# Designing a minibinder against a VOC domain-containing protein

How do you cover a nonpolar patch that has carboxylates all around it? On this VOC domain-containing protein, the site is a helix that mixes valines and a methionine with aspartates and glutamates, beside a loop offering prolines, a tyrosine and exposed backbone. A binder has to bury the greasy parts without stranding charged groups away from water.

Target sequence: MPGIHHLELWVRDAGAAEPAWSWLLGRLGFVLDQVWPEGRSWSCGGAYLTLTESPNLSGDTHDRRRPGLNHVAFHGGTPDDVDVLMVEATEHGWTPLYADRYPRAGGPAHYAGWLEDVDGFKVEVVASGGAR

Starting binder, 64 residues: MSKEEARRIFLSLFFRLVIAFKKGDKNAKEYLEAFEELFGNDYAKYFSEKQLRFFKREIKRLAR

This is the structural model for those sequences.
């Protein structure tokens, strides 16, 4: 089966990062299905996302302006689903980005919200079609 | 003004307030005043009372 098998994100403290990611991924249909002292993993539709305290980590936070991962985008449901998620994210460890252009920061045909966590990871939640 | 446009204006302002408070933006107070004015105007009719209470609670939490 083609597709992304998994994504692994390295963090300094998986326990500290987990509440924000567990809330977000749970709202997006992921299920927390692995927990160990140095990591967590959530699965959805045959792919999974892992947070890991790698012993090979060379810094404390992610710099998405260096070559590498800029952001991860998730399917967010309808535009209304995205709006609700974006509002609620503000109390769950996520900071909105590009608020002045919400929800069209990605272009006029693109309905999405953008969030940043305390570790510097950027995520995008993208609406499928539906009401405008 | 359409429902979508009104919701967009309101949500854009709400997110700007969140960012301003989290980043220590010098204009955060001005954004808060604008946000509170929207609650006193027609924009509030596009949201449920539960949603409006959430917006107010979140802004107070961030302003502490």
């Amino acid at each position: 089966m083609p597709g992304i098998h998994h994504l692994e994100l390295w963090v300094r403290d998986a326990g500290a990062a987990e509440p924000a990611w567990s809330w977000l991924l749970g709202r997006l249909g992921f299920v927390l299905d692995q927990v160990w002292p140095e990591g967590r993993s959530w699965s959805c539709g045959g792919a999974y996302l892992t947070l890991t305290e790698s012993p090979n980590l060379s810094g404390d936070t992610h710099d998405r302006r260096r070559p590498g991962l800029n952001h991860v985008a998730f399917h967010g449901g309808t535009p209304d689903d995205v709006d609700v998620l974006m509002v609620e994210a503000t109390e769950h460890g996520w900071t909105p980005l590009y608020a002045d252009r919400y929800p069209r920061a990605g272009g006029p045909a693109h309905y999405a919200g953008w969030l940043e966590d305390v570790d510097g990871f950027k995520v995008e939640v993208v609406a499928s079609g539906g009401a405008r | 003004m359409s429902k979508e446009e009104a919701r967009r204006i309101f949500l854009s302002l709400f997110f700007r307030l969140v960012i301003a408070f989290k980043k220590g933006d010098k204009n955060a107070k001005e954004y808060l005043e604008a946000f509170e004015e929207l609650f006193g105007n027609d924009y509030a009719k596009y949201f449920s009372e539960k949603q409006l209470r959430f917006f107010k609670r979140e802004i107070k939490r961030l302003a502490r």

All structures and outcomes here are in silico predictions, with binding judged by a model's interface score and never measured.

The binder meets the target through helices 1 and 3. Each variant is built from, and compared with, the best design so far, called the reference. Replacements are always in the binder.

## Variant 1: positions 7, 11 and 19

The replacements are R to M at position 7, L to G at position 11 and I to M at position 19, all in helix 1. R7 forms salt bridges with target D80 and D83, L11 rests on target D83 and Y102, and I19 meets target P96.

This variant is far inferior by the score, and the model cannot place it reliably. Methionine cannot pair with an aspartate, and glycine both removes a side chain and loosens a helix, so there are several plausible causes.

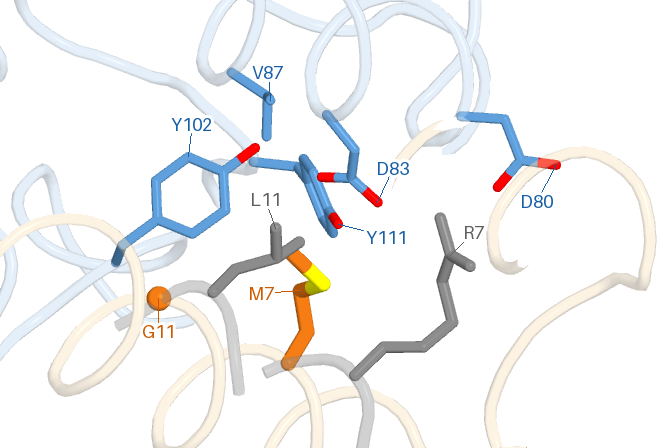
R to M at position 7 and L to G at position 11 near target D80, D83 and Y102, with old side chains gray, new ones orange and target residues blue. Here and below, any dashes link polar atoms that lie close in one sampled model; the discussion ignores those that don't recur across predictions.

## Variant 2: positions 4, 18 and 19

Here we have E to M at position 4, V to Y at position 18 and I to Y at position 19. E4 pairs with target R104 and touches target R132, while V18 and I19 lie against target T90 and P96, respectively.

By the score, the result is far inferior, with no trustworthy binding pose. Two adjacent tyrosines may crowd the interface, and the charge at position 4 is gone too.

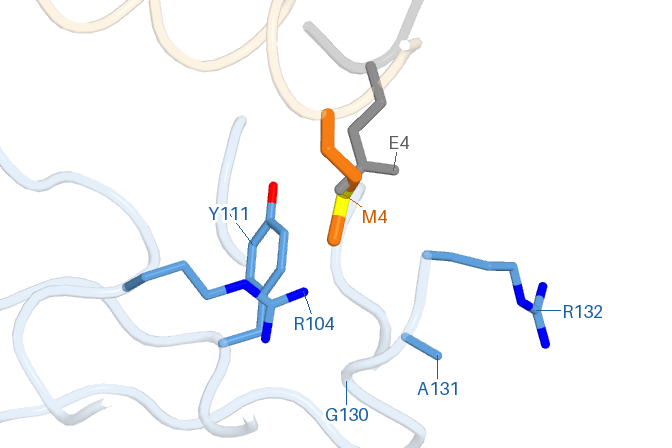
E to M at position 4, with target R104, Y111 and R132.

## Variant 3: positions 4 and 15

This one combines E to R at position 4 with F to P at position 15. E4 is the partner of target R104, and F15 sits among target M86, V87, P96, A99 and Y102.

The score rates the pair far inferior, and its placement is uncertain. Proline probably disrupts helix 1 while emptying that hydrophobic pocket, though putting an arginine near the target's arginines could also hurt.

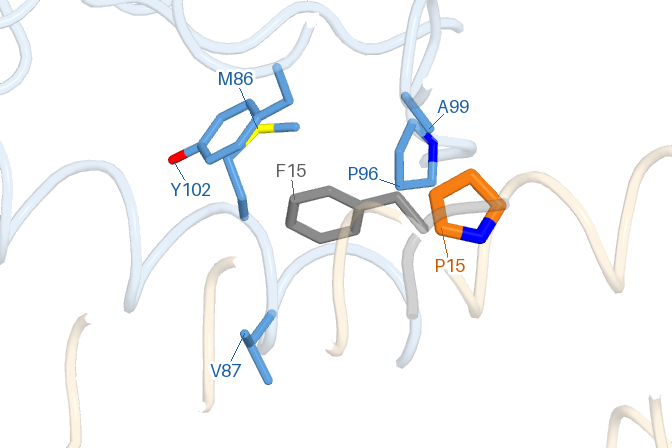
F to P at position 15, among target M86, V87, P96, A99 and Y102.

## Variant 4: positions 16 and 23

The changes are R to F at position 16 and K to D at position 23. R16 leans on target A99, and K23 has no lasting target contact.

The variant is about level by the score, so the starting design remains the reference. F16 only grazes A99 and D23 finds no partner, which suggests that a ring has little to cover here. Binder E4 loses its salt bridge and binder K22 its hydrogen bonds to target W94 and T95, at no evident net cost.

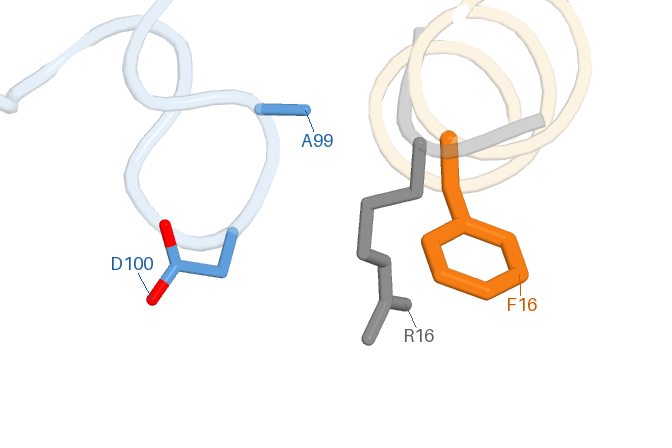
R to F at position 16, beside target A99 and D100.

## Variant 5: positions 15 and 58

Next come F to I at position 15 and E to L at position 58. F15 occupies the pocket between the target's helix and loop. E58, in helix 3, hydrogen-bonds to target T90 and lies against the like-charged target E91.

This combination is inferior by the score and yields no dependable pose. Isoleucine may be too short to span the pocket, but the loss of the E58 hydrogen bond cannot be separated from that.

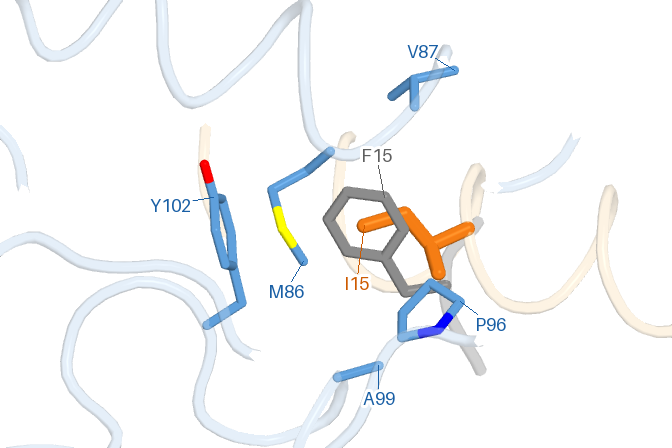
F to I at position 15, with target M86, V87, P96, A99 and Y102.

## Variant 6: position 12

The sole replacement is S to Q at position 12. The serine hydrogen-bonds to the backbone of target A99.

Glutamine is superior by the score, and this becomes the reference. Q12 lies along target A99 and Y102 and hydrogen-bonds to the Y102 backbone. The longer side chain probably helps by covering loop surface while still offering a polar tip. The gain comes even though binder E4 lets go of target R104 and binder R16 leaves A99.

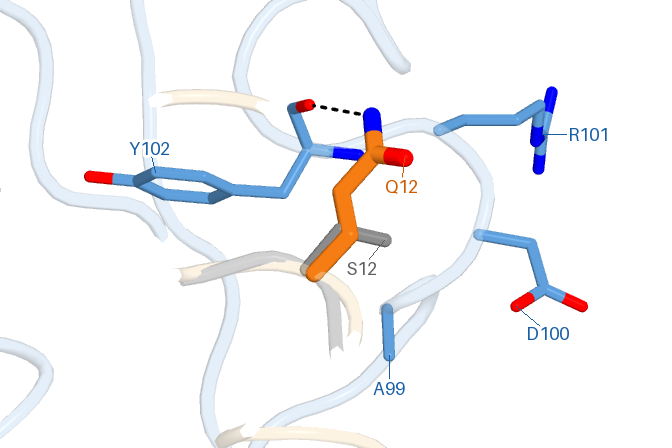
S to Q at position 12, along target A99, D100, R101 and Y102.

## Variant 7: positions 11 and 54

This variant carries L to V at position 11 and F to A at position 54. L11 contacts target D83 and Y102, and F54 covers target V87 and E88.

It comes out inferior by the score. V11 keeps both partners, and A54 touches target V84. Binder E4, K50 and Q51 gain polar contacts, but binder Q12, F15 and I19 lose packing against target A99, V87 and P96, respectively. Shrinking two side chains seems to shift the binder and loosen the fit of helix 1.

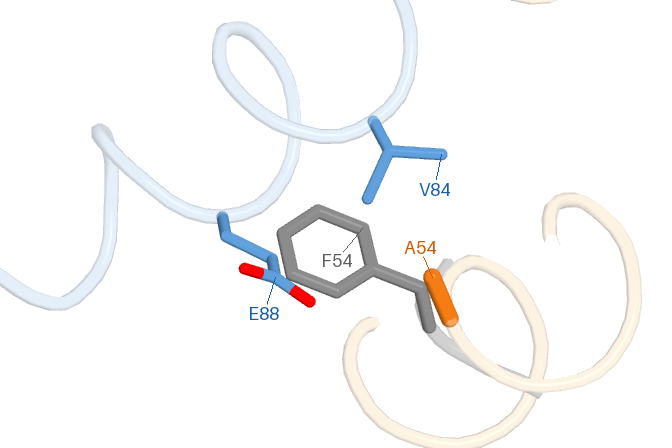
F to A at position 54 near target V84 and E88, with the old binder superimposed on the new pose.

## Variant 8: positions 50 and 61

The replacements are K to R at position 50 and R to K at position 61. K50 has no regular partner, while R61 touches target E91 and hydrogen-bonds to the target T90 backbone.

The score finds this superior, and both are carried forward. K61 trades the hydrogen bond for a salt bridge with E91, and R50 makes no consistent contact. Binder F54 also gains target V84, and binder E58 gains target V87. The new charge pair and a closer seating of helix 3 may both contribute.

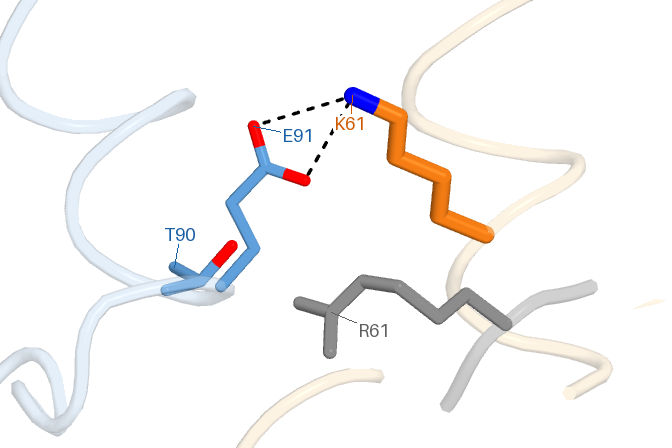
R to K at position 61, next to target T90 and E91.

## Variant 9: positions 8 and 15

Here the changes are R to L at position 8 and F to L at position 15. R8 rests on target P103, and F15 bridges the target's helix and loop.

The outcome is far inferior by the score. L8 still touches P103. L15 keeps target P96, A99 and Y102 on the loop but loses M86 and V87 on the helix, and binder R16 loses a salt bridge to target D100. The half-filled pocket is the likelier cause, although position 8 changes too.

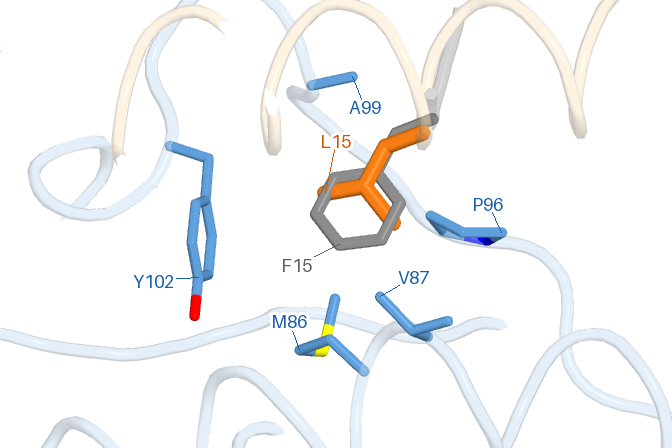
F to L at position 15, with target M86, V87, P96, A99 and Y102.

## Variant 10: positions 14, 22 and 54

This set is F to T at position 14, K to R at position 22 and F to R at position 54. F14 touches target V87, K22 lies on target T95, and F54 spans target V84, V87 and E88.

By the score it is inferior. R22 hydrogen-bonds to target T95 and the backbone of T90 and W94, and R54 forms a salt bridge with E88. Neither T14 nor R54 contacts V87, however. The added polar bonds apparently fail to repay the lost nonpolar cover.

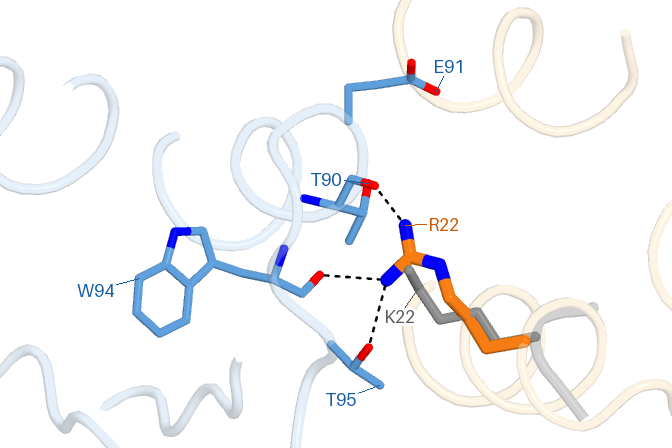
K to R at position 22, near target T90, E91, W94 and T95.

## Variant 11: positions 16, 51 and 58

The replacements are R to K at position 16, Q to R at position 51 and E to A at position 58. R16 pairs with target D100, Q51 has no stable contact, and E58 touches target V87 while sitting close to target E91.

Together they are superior by the score and form the new reference. K16 keeps the D100 salt bridge, R51 adds one with target D80, and A58 just brushes V87 and E91. Adding a positive charge and removing a negative one should both suit this acidic helix.

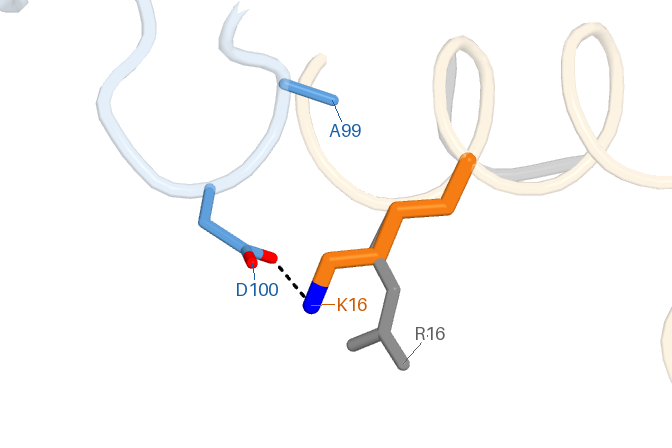
R to K at position 16, beside target A99 and D100.

## Variant 12: position 51

The only change is R to H at position 51, where the arginine forms a salt bridge with target D80.

Histidine proves inferior by the score. H51 touches target V84 instead, and a new salt bridge from binder R57 to target E91 does not compensate. Being shorter and mostly neutral, histidine is probably a poor partner for D80. This single replacement supports a real role for R51 in the model.

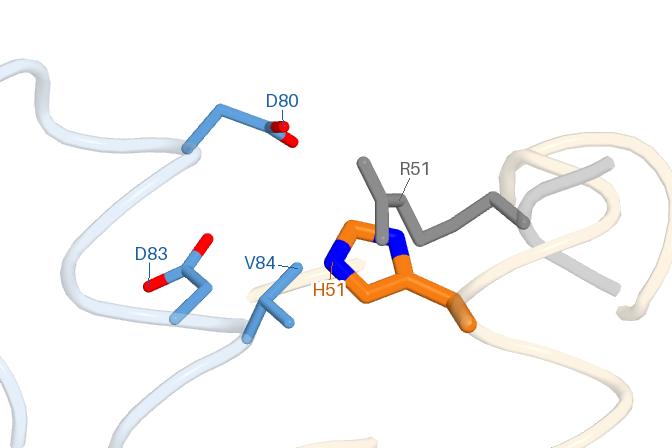
R to H at position 51, with target D80, D83 and V84.

## Variant 13: positions 54 and 63

This variant pairs F to A at position 54 with A to G at position 63. F54 lies across target V84, V87 and E88, and A63 makes no persistent target contact.

The pair is superior by the score, and both are kept. A54 still touches V87 and E88, while G63 stays clear. Binder S48 gains a hydrogen bond to target D80 and binder Q12 regains target A99. Meanwhile, binder R7 loses both salt bridges and binder R50 approaches the like-charged target R27.

A smaller residue may let helix 3 settle differently. The same alanine appears in the inferior variant 7, so either V11 is the problem there or the effect depends on its surroundings.

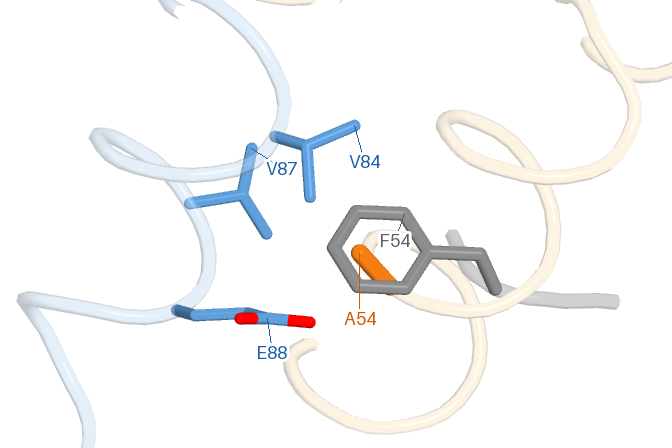
F to A at position 54, facing target V84, V87 and E88.

## Variant 14: positions 39 and 53

The changes are F to L at position 39, in helix 2, and R to K at position 53, in helix 3. Neither original residue regularly touches the target.

The score ranks this variant superior, making it the reference. Neither new residue reaches the target, and binder A54 loses its contact with target E88. The contacts do not explain the gain.

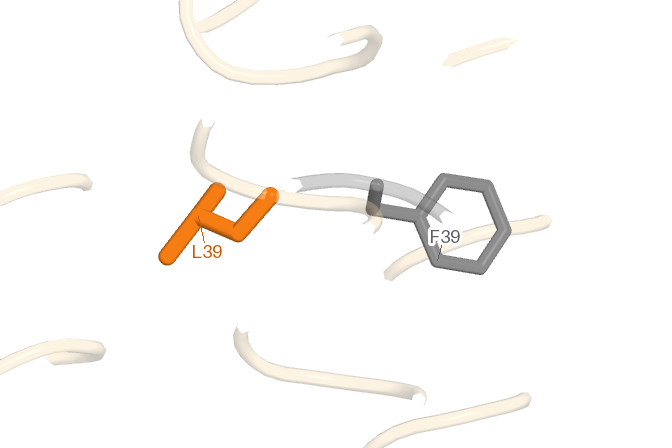
F to L at position 39, with the old binder superimposed on the new pose and no target residue near enough to show.

## Variant 15: positions 26 and 60

Here we have K to P at position 26, in a loop, and K to A at position 60, in helix 3. Neither lysine has a lasting target partner.

The result is essentially unchanged by the score, and the reference stands. The new residues also stay off the target, which fits the lack of effect.

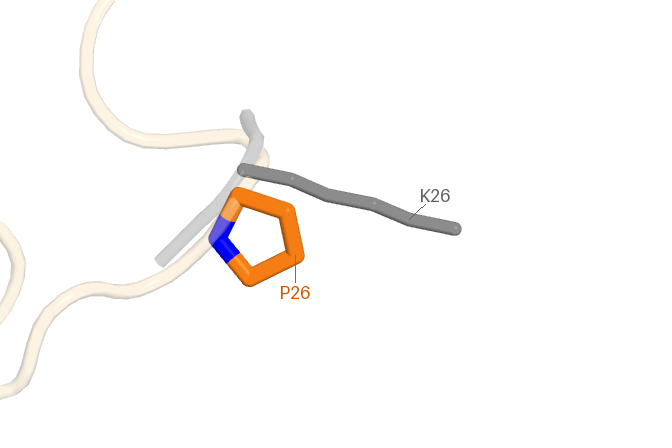
K to P at position 26, with no target residue near enough to show.

## Variant 16: positions 8, 35 and 55

The replacements are R to A at position 8, F to I at position 35 and F to L at position 55. R8 touches target P103, F35 is away from the interface, and F55 contacts target V87.

This set is superior by the score and is carried forward. A8 only skims target Y102 and P103, I35 remains out of contact, and L55 keeps V87. Binder E4 now reaches target Y111, and binder F15 adds target T90. Less bulk may let helix 1 sit closer, though no one replacement can be credited.

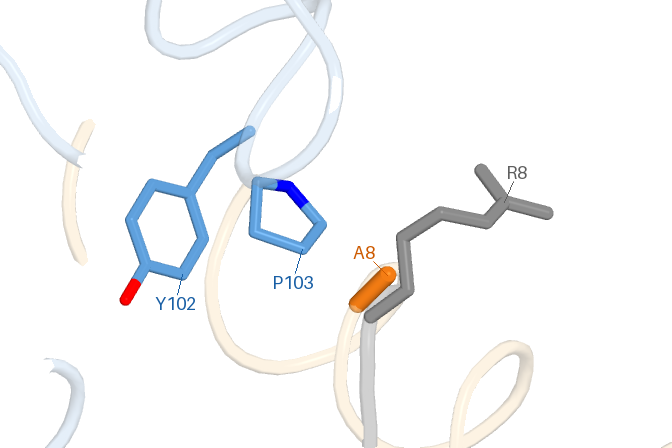
R to A at position 8, near target Y102 and P103.

## Variant 17: positions 11, 18 and 54

This variant has L to W at position 11, V to I at position 18 and A to E at position 54. L11 meets target D83 and Y102, V18 meets target T90, and A54 meets target V87.

It is far inferior by the score. W11 keeps its partners and adds V87 and a hydrogen bond to D83. I18 stays on T90, and binder I19 reaches target P96, but E54 loses contact. Binder E4, F15 and S48 also lose target Y111, T90 and D80, respectively. Tryptophan may wedge the surfaces apart, and the acidic helix may repel the glutamate.

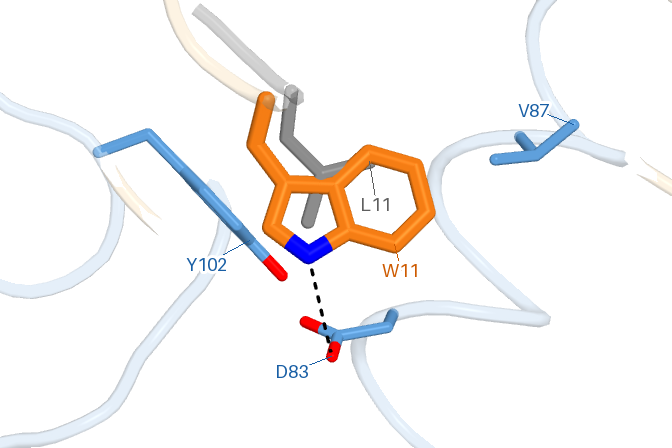
L to W at position 11, with target D83, V87 and Y102.

## What this target wants from a binder

The best design is variant 16, which is far superior to the start by the score and has a confidently predicted interface.

Final binder: MSKEEARAIFLQLFFKLVIAFKKGDKNAKEYLEAIEELLGNDYAKYFSERRLKALKRAIKKLGR

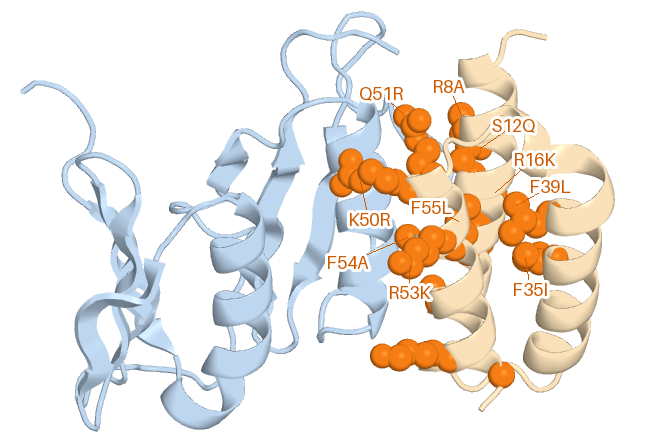
The final complex, with the target pale blue, the binder pale orange and side chains that differ from the start as orange spheres.

The predictions favor a nonpolar center built around binder F15, whose ring reaches target M86, V87, T90, P96 and Y102. Binder L11 and V18 flank it, and binder F14, A54 and L55 cover target V87. Every variant replacing F15 or L11 is inferior, though each also carries other changes.

Along the target's loop, they favor glutamine at binder position 12, long enough to lie against the surface and hydrogen-bond to the Y102 backbone. On the target's acidic helix, they favor positive side chains. In the final model, binder R51 pairs with target D80 and D83, binder R50 with target D80 and D81, and binder R57 and K61 with target E91. Of these, only R51 is tested alone.

The predictions argue against proline or glycine in the middle of helix 1, smaller residues at position 15, extra bulk beside it, and acidic residues facing the target's helix. They also discourage uncovering target V87 in exchange for polar bonds at the rim.